Interviewer: The target is a transcriptional regulator from Lactobacillales, with this sequence: MRFKILDTTTTNNFNDPDIQNKLKQLWVQNNKILTQLAEKKRVIACVYYNYISNYKGNYSVALCREDDMDFDFDTMQYNWRIYKVDTADPIGVINTWKKVWDDEEHGIIKRIYGFDYEQYNLNGNDVTIHIAIQ

The starting minibinder is: KKSQKESLESLYRAALRALRRAEGDDDDDDDDDDDDDEDEEMFRYLANPEILRFFLAHLQVILEMMENQ

The two are predicted to dock like this:
Amino acid sequence: MRFKILDTTTTNNFNDPDIQNKLKQLWVQNNKILTQLAEKKRVIACVYYNYISNYKGNYSVALCREDDMDFDFDTMQYNWRIYKVDTADPIGVINTWKKVWDDEEHGIIKRIYGFDYEQYNLNGNDVTIHIAIQ
Amino acid sequence: KKSQKESLESLYRAALRALRRAEGDDDDDDDDDDDDDEDEEMFRYLANPEILRFFLAHLQVILEMMENQ
């Protein structure tokens, strides 16, 4: 699968005083294109990349569409651990990321920190988190 | 850290209120928190509940990380 960046920003969850505006602008400024993709039942991805160290350091977030011809990310570059999100759970995405962080801390997975992504398939209950692994 | 957390919590509440109004929540009680009104109006203008739900999920993940770290 291949993803084209629609918009991107760089942030840190712990040391970025502008994180609110960056997240707001990333999602809000792109609302129209995201809505069009959703109405056309296209796959939307949220890609985390440019890790400086691990998930606690600086990283970039990109809102992406699937595009096989014009792309910035190619999922064939890595092997993946795939986590299914419980879409009936209002906190399913966060619970799934907690599982990822716990699996890494206990040595169950070995993360590469190339890029990782959330994949949203709007035709149903199909939200998955894809973690690049060794 | 706490000022970043408070800023994101304000944004989360504004987006959540906009989502509930877009979905036709009739039990919308007294909203005492006026400092979020500008952000809520911005989110209501966009009026896409599906995108708002995705945004809320991301904010919640970040808030959880700040709370536990």
């Amino acid at each position: 699968m291949r993803f084209k960046i629609l918009d991107t920003t760089t942030t840190n969850n712990f040391n970025d005083p502008d994180i609110q505006n960056k997240l707001k602008q990333l999602w809000v400024q792109n609302n129209k294109i995201l809505t069009q993709l959703a109405e056309k039942k296209r796959v939307i991805a949220c890609v985390y990349y440019n890790y400086i160290s691990n998930y606690k350091g600086n990283y970039s977030v990109a809102l992406c569409r699937e595009d096989d011809m014009d792309f910035d990310f190619d999922t064939m570059q890595y092997n993946w651990r795939i986590y299914k999100v419980d879409t009936a759970d209002p906190i399913g995405v966060i619970n799934t990321w907690k599982k990822v962080w716990d699996d890494e801390e206990h040595g169950i997975i070995k993360r590469i920190y190339g890029f990782d992504y959330e994949q949203y398939n709007l035709n149903g209950n199909d939200v998955t988190i894809h973690i690049a692994i060794q | 850290k706490k000022s970043q957390k408070e800023s994101l919590e304000s944004l989360y509440r504004a987006a959540l209120r906009a989502l509930r109004r877009a979905e036709g929540d009739d039990d919308d009680d007294d909203d005492d928190d006026d400092d979020d009104d500008e952000d809520e109006e911005m989110f209501r203008y966009l009026a896409n509940p599906e995108i708002l739900r995705f945004f809320l999920a991301h904010l919640q993940v970040i808030l959880e990380m700040m709370e536990n770290q």

Designer: Every structure and binding effect here is computed, not measured.

Interviewer: What do the binder mutations F54M and Q65 in place of methionine, M65Q, do?

Designer: Predicted affinity rises sharply, making this mutant the running best. The start has no reliable placement, but now, in binder helix 3, M54 nestles against target W27, I44, Y120 and L122, while Q65 hydrogen-bonds to target N13 and touches W101. Flexible methionine may fit that hydrophobic patch better than a rigid ring, though neither mutation is tested alone.

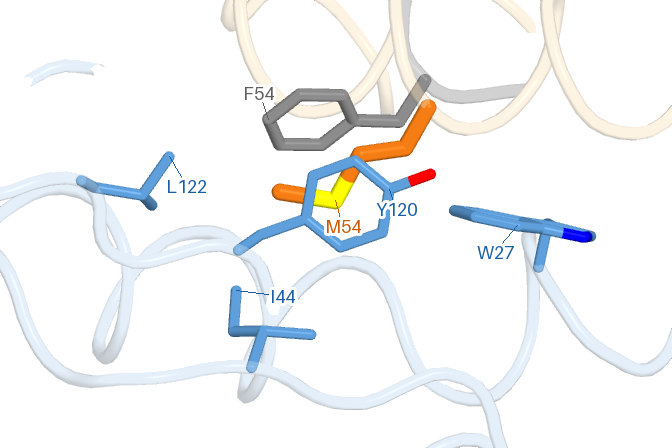
F54M is shown with the old side chain gray, the new one orange, and target W27, I44, Y120 and L122 blue. The close-ups each come from a single predicted structure, whose polar contacts are dashed; the discussion ignores those that don't recur across predictions.

Interviewer: What about L11N with Q60I?

Designer: That mutant ranks far lower. Binder L11 rests against target K24, and Q60 against target I94; afterward, no convincing complex forms. Asparagine may be too short and polar to cover the lysine's carbon chain.

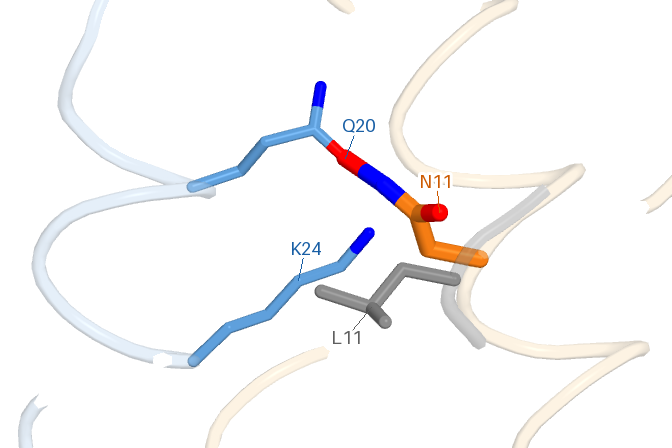
L11N is shown with target Q20 and K24.

Interviewer: And Y45T with E50N?

Designer: It is a poorer predicted binder. In the running best, Y45 grazes target N31 and E50 leans on target L122. The mutant's placement is uncertain, which these modest contacts don't readily explain.

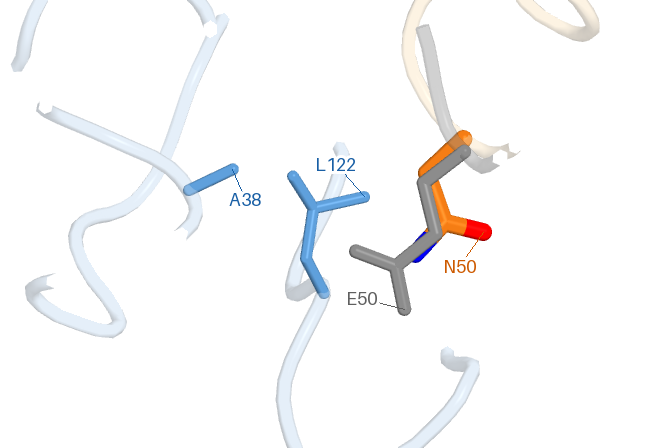
E50N appears beside target A38 and L122.

Interviewer: How do L8W, I62S and Q65M fare?

Designer: Predicted affinity falls. Binder position 8 shifts from target I19 and Q20 to Q20 and L23. Small, polar S62 loses most of isoleucine's packing against target N13, I19 and L23, and M65 trades the hydrogen bond to target N13 for aromatic neighbors. Either loss could matter.

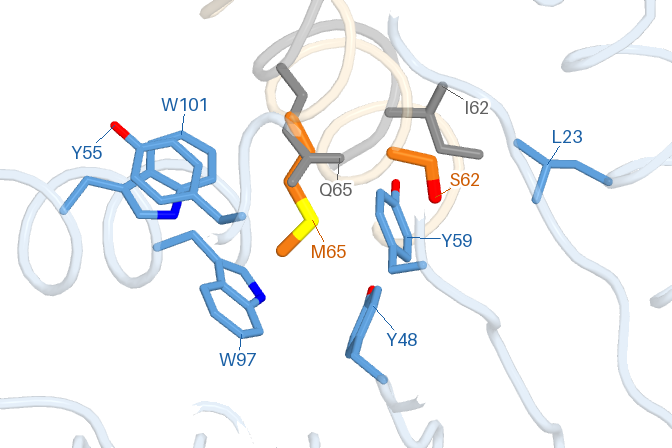
Q65M and I62S appear near target L23, Y59 and W101, with the old binder overlaid on the new pose.

Interviewer: What about L8Q and E64I?

Designer: The predicted effect is strongly negative. Binder L8 ordinarily covers target I19 and Q20, while E64 forms a salt bridge with target K98. The mutant has no dependable pose, plausibly because it gives up both a hydrophobic contact and a charge pair.

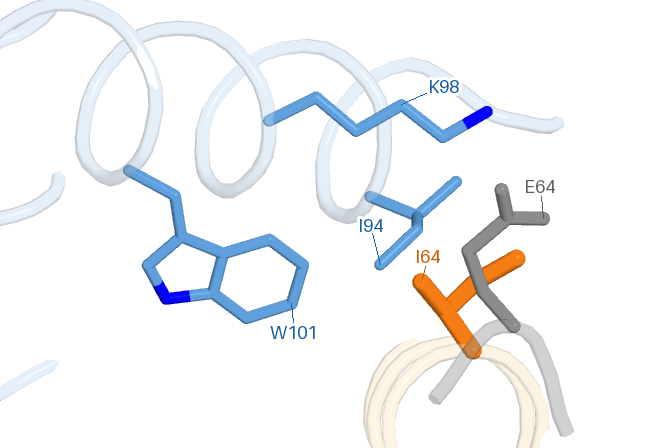
E64I is drawn with target I94, K98 and W101.

Interviewer: And M42V, H58L and E64R together?

Designer: They rank lower. Binder V42 loses methionine's contact with target K24, L58 cannot keep histidine's hydrogen bond to target Y48, and R64 puts a positive charge beside target K98. Repulsion replacing attraction probably contributes.

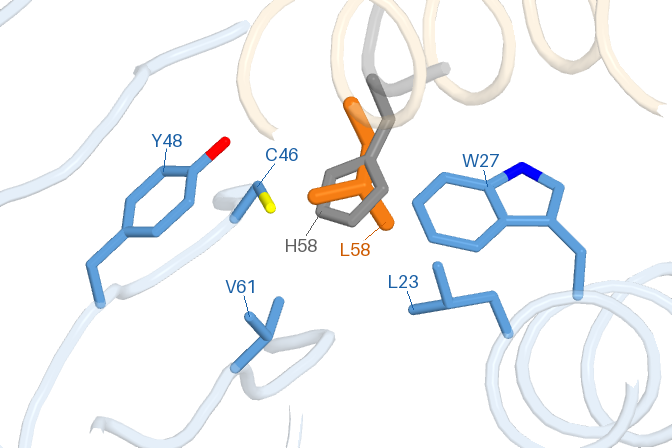
H58L is shown among target L23, W27, Y48 and V61.

Interviewer: What happens with I51A and F55Y?

Designer: This is expected to be a much weaker binder. Binder I51 and F55 both press on target W27, with I51 also reaching L34. Shrinking one and adding a hydroxyl to the other may spoil that nonpolar cluster, and no clear docking remains.

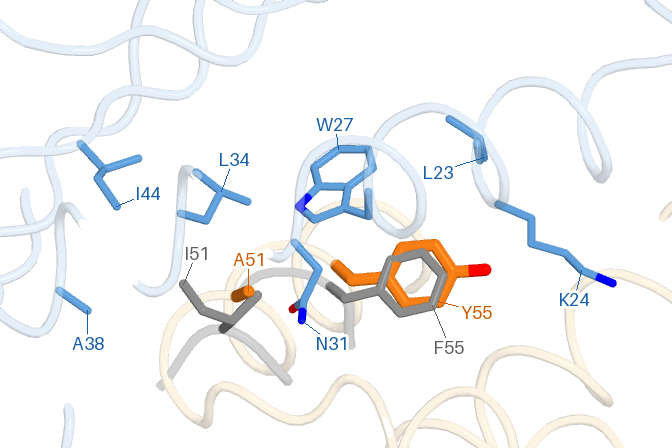
I51A and F55Y appear with target W27 and L34.

Interviewer: And A57P with H58N?

Designer: Predicted affinity falls steeply. Binder A57 sits against target V93, and H58 among target L23, W27, Y48 and V61. The mutant cannot be placed reliably; proline may distort helix 3, and asparagine may underfill histidine's site.

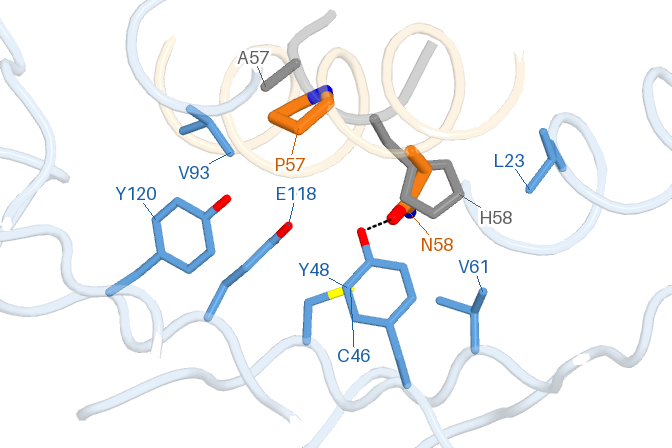
H58N and A57P are drawn with target L23, Y48, V61 and V93.

Interviewer: How about L8N, Q60R and Q65R?

Designer: The mutant ranks far lower. It replaces the side chains meeting target I19, I94 and N13, respectively, and its binding mode is unresolved. Polarity at binder position 8 or the bulky, charged arginines could be responsible.

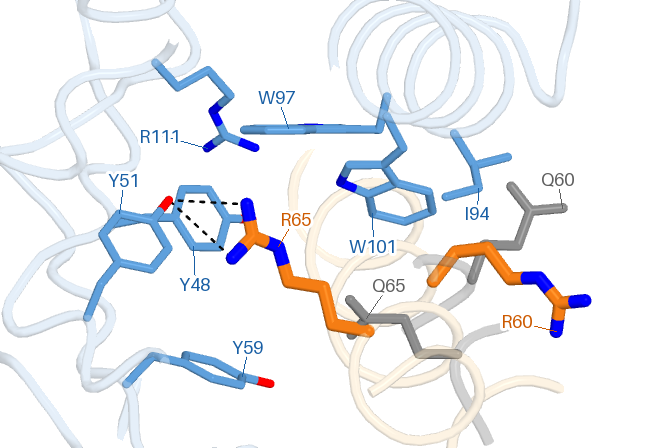
Q65R and Q60R appear near target I94, W97 and W101.

Interviewer: What do Y45R and A57G do?

Designer: They make a much poorer predicted binder, without a settled pose. Binder Y45 only skims target N31, whereas A57 lies against target V93. Glycine removes that methyl group and may loosen the helix, though the arginine could also hurt.

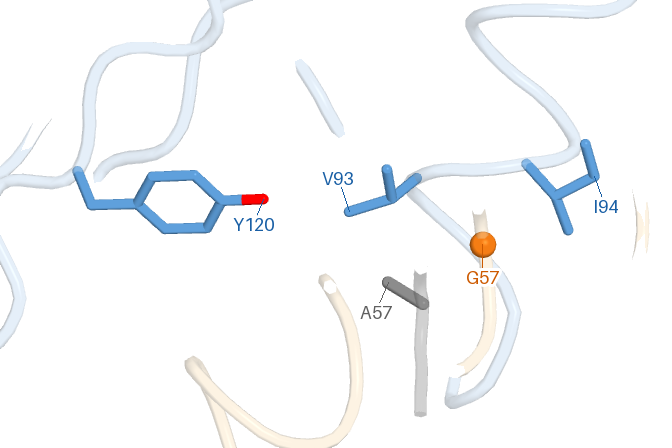
A57G is shown with target V93, I94 and Y120.

Interviewer: And Q4N with I51Q?

Designer: The predicted effect is large and negative. Binder Q4 hydrogen-bonds to the backbone of target D16, and I51 covers target W27 and L34. The mutant has no trustworthy placement, perhaps because glutamine suits that greasy patch poorly.

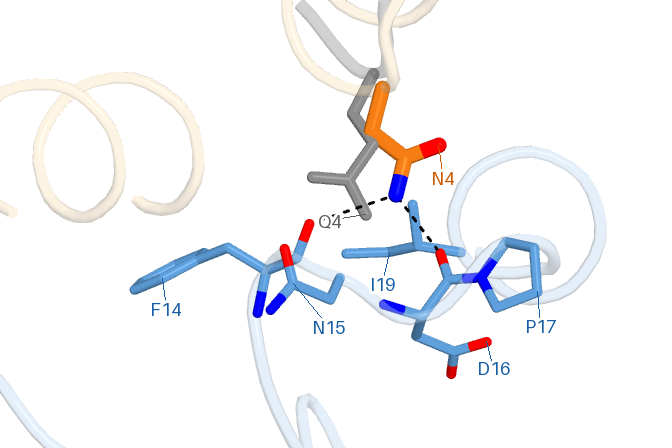
Q4N appears beside target D16 and P17.

Interviewer: What about Q4V and Q60Y?

Designer: Predicted affinity is essentially unchanged, so the running best stays. Binder V4 loses the hydrogen bond to target D16, while Y60 reaches beyond target I94 to K98 and W101. The changes may offset each other, or both may matter little.

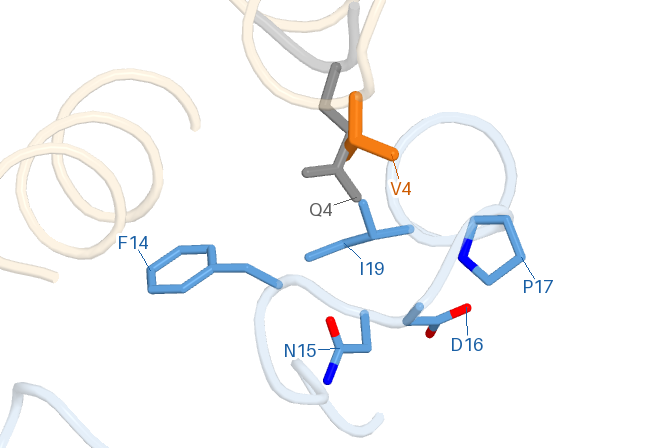
Q4V is drawn with target D16, P17 and I19.

Interviewer: And M42Q with I51W?

Designer: That ranks far lower, with no clear bound arrangement. Binder M42 normally touches target K24 and V28, and tryptophan may crowd I51's place by target W27 and L34. Smaller, polar and larger replacements for I51 have all lost, suggesting a snug hydrophobic fit, although each came with another mutation.

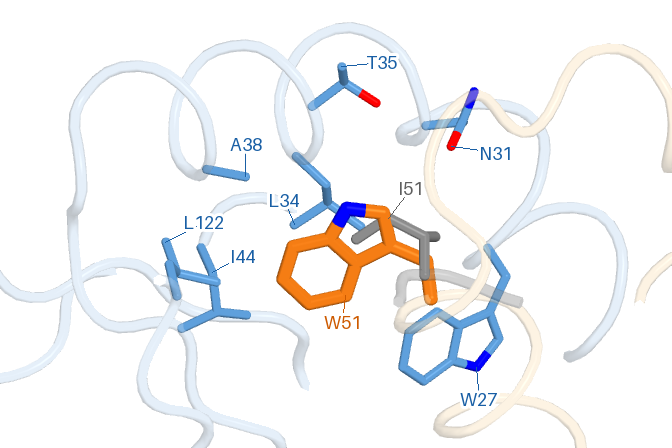
I51W is shown among target W27, N31, L34 and I44.

Interviewer: How do E38L, V61T and N68R fare?

Designer: Predicted affinity rises, and all three enter the running best. Two previously unengaged binder positions join in: L38 meets target Q20, and R68 lies against target W101 while forming salt bridges with D102 and E105. Binder T61 keeps valine's contacts with target I94, W97 and W101. The charge pairing is a plausible cause, but it isn't isolated.

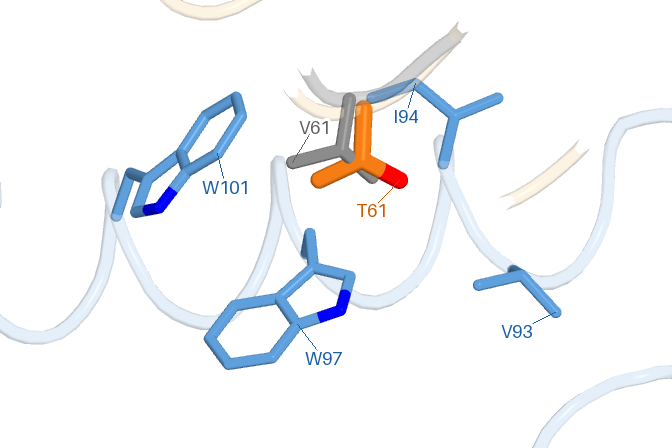
V61T appears with target I94, W97 and W101.

Interviewer: What about A47H and F55I?

Designer: The result is a poorer predicted binder. Binder loop position 47 makes no lasting contact either way. I55 still touches target W27, but may match its flat ring less well than phenylalanine does.

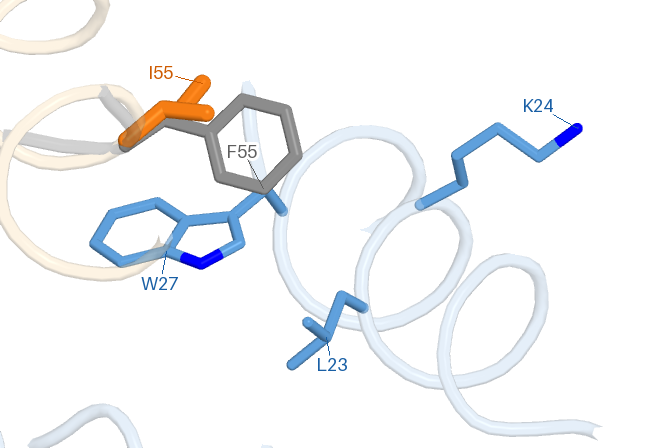
F55I is drawn beside target L23, K24 and W27.

Interviewer: And L46F, T61V and R68N?

Designer: Predicted affinity falls. Binder F46 swaps target N31 for W27 while keeping V28, and binder position 61 keeps its neighbors. N68 loses the salt bridges to target D102 and E105, which fits a useful role for arginine without proving it.

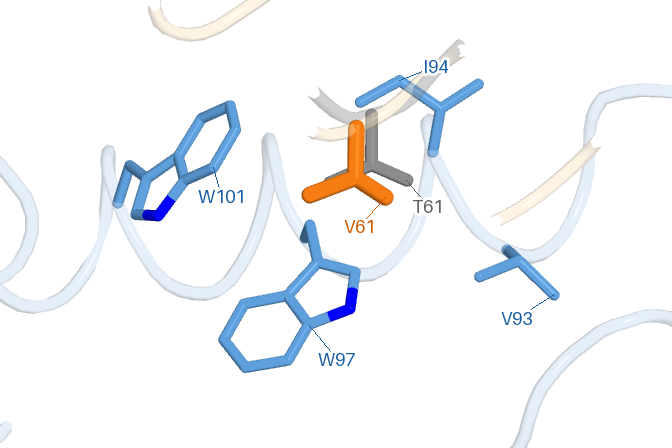
T61V is shown with target I94, W97 and W101.

Interviewer: What happens with Q4P and L8I?

Designer: This mutant ranks higher and becomes the running best. In binder helix 1, P4 gives up glutamine's hydrogen bonds to the target backbone and only brushes target F14, D16 and I19. I8 meets target I19 and Q20, as leucine does. The contacts don't explain the gain.

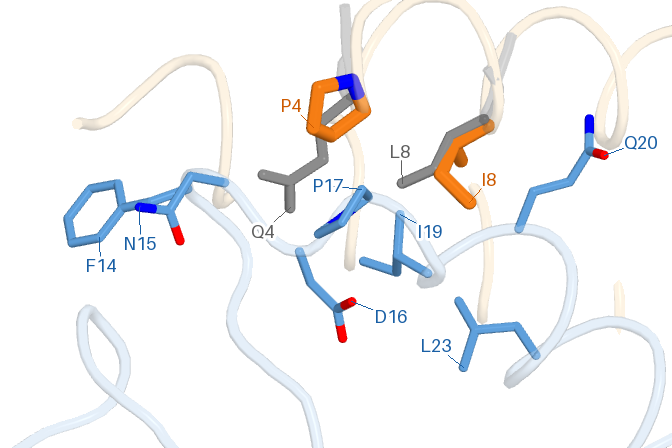
Q4P and L8I appear with target F14, D16, I19 and Q20.

Interviewer: How about S7Q, D34E and E50V?

Designer: The predicted effect is negative. Binder Q7 adds hydrogen bonds to the backbone of target P17 and Q20, V50 engages target L122 more than glutamate does, and position 34 stays unengaged. However, I8 loses target Q20, so the added contacts may disturb the existing fit.

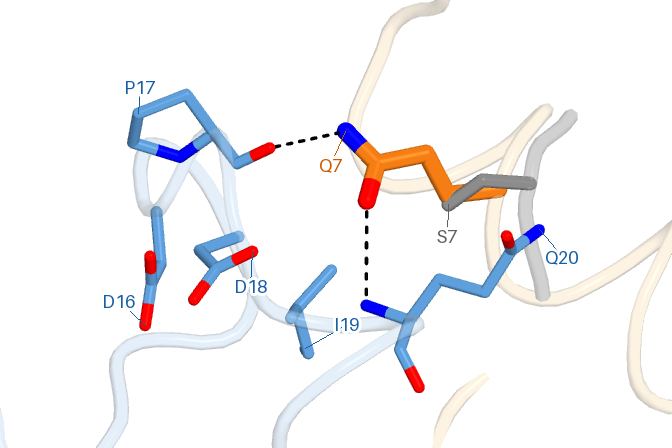
S7Q is drawn with target P17, I19 and Q20.

Interviewer: And Y45V with L46F?

Designer: That is expected to be a weaker binder. Both positions keep target V28, while V45 adds target N31 and F46 adds target W27, so the contacts offer no clear reason. Both mutants containing L46F lose, hinting that leucine suits this binder loop better.

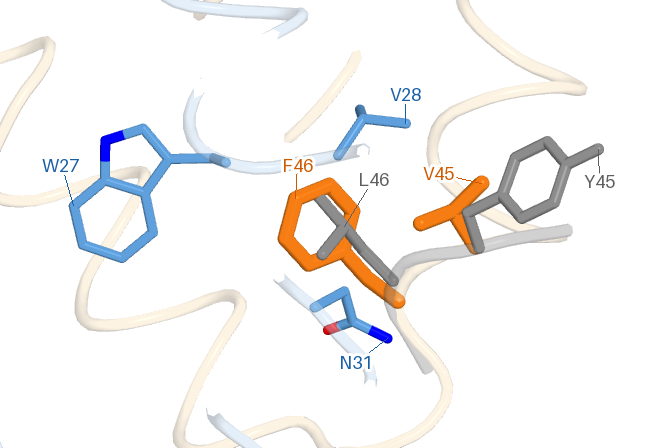
L46F and Y45V appear with target W27, V28 and N31.

Interviewer: Which design is best overall?

Designer: The one carrying Q4P, L8I, E38L, F54M, V61T, M65Q and N68R. It ranks far higher than the start, with a confidently predicted interface: KKSPKESIESLYRAALRALRRAEGDDDDDDDDDDDDDLDEEMFRYLANPEILRMFLAHLQTILEQMERQ

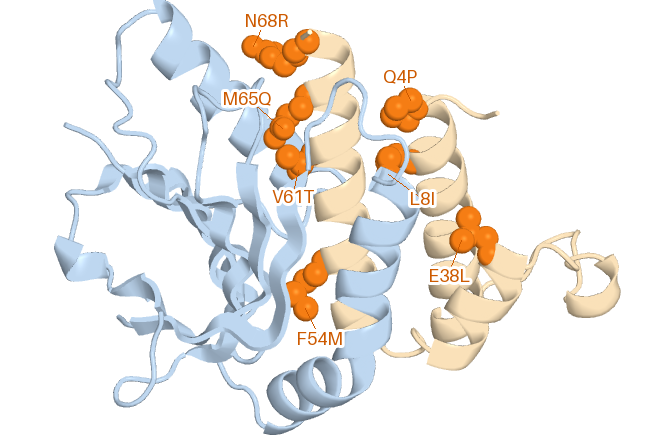
The final complex shows the target in pale blue, the binder in pale orange, and side chains that differ from the start as orange spheres.

Interviewer: What does this target want from a binder?

Designer: The predictions favor an interface carried by binder helix 3, though the mutations come in groups, so individual roles are inferred. Hydrophobic I51, M54 and F55 surround target W27, with flexible M54 also reaching target I44, Y120 and L122. Small A57 fits against target V93, H58 fills the space by target L23 and Y48, and compact T61 meets target W97 and W101. At target N13, the favored partners are bulky I62 and hydrogen-bonding Q65.

They also favor complementary charges, with binder E64 opposite target K98 and binder R68 near target D102. From outside that helix, nonpolar I8, L11, L38, M42 and L46 cover the target surface from I19 to N31.

The predictions disfavor mutants that put polar residues at binder positions 8, 11 or 62, change the size or polarity of I51, place proline or glycine at 57, or remove the charge pairs. Extra contacts alone do not reliably raise predicted affinity.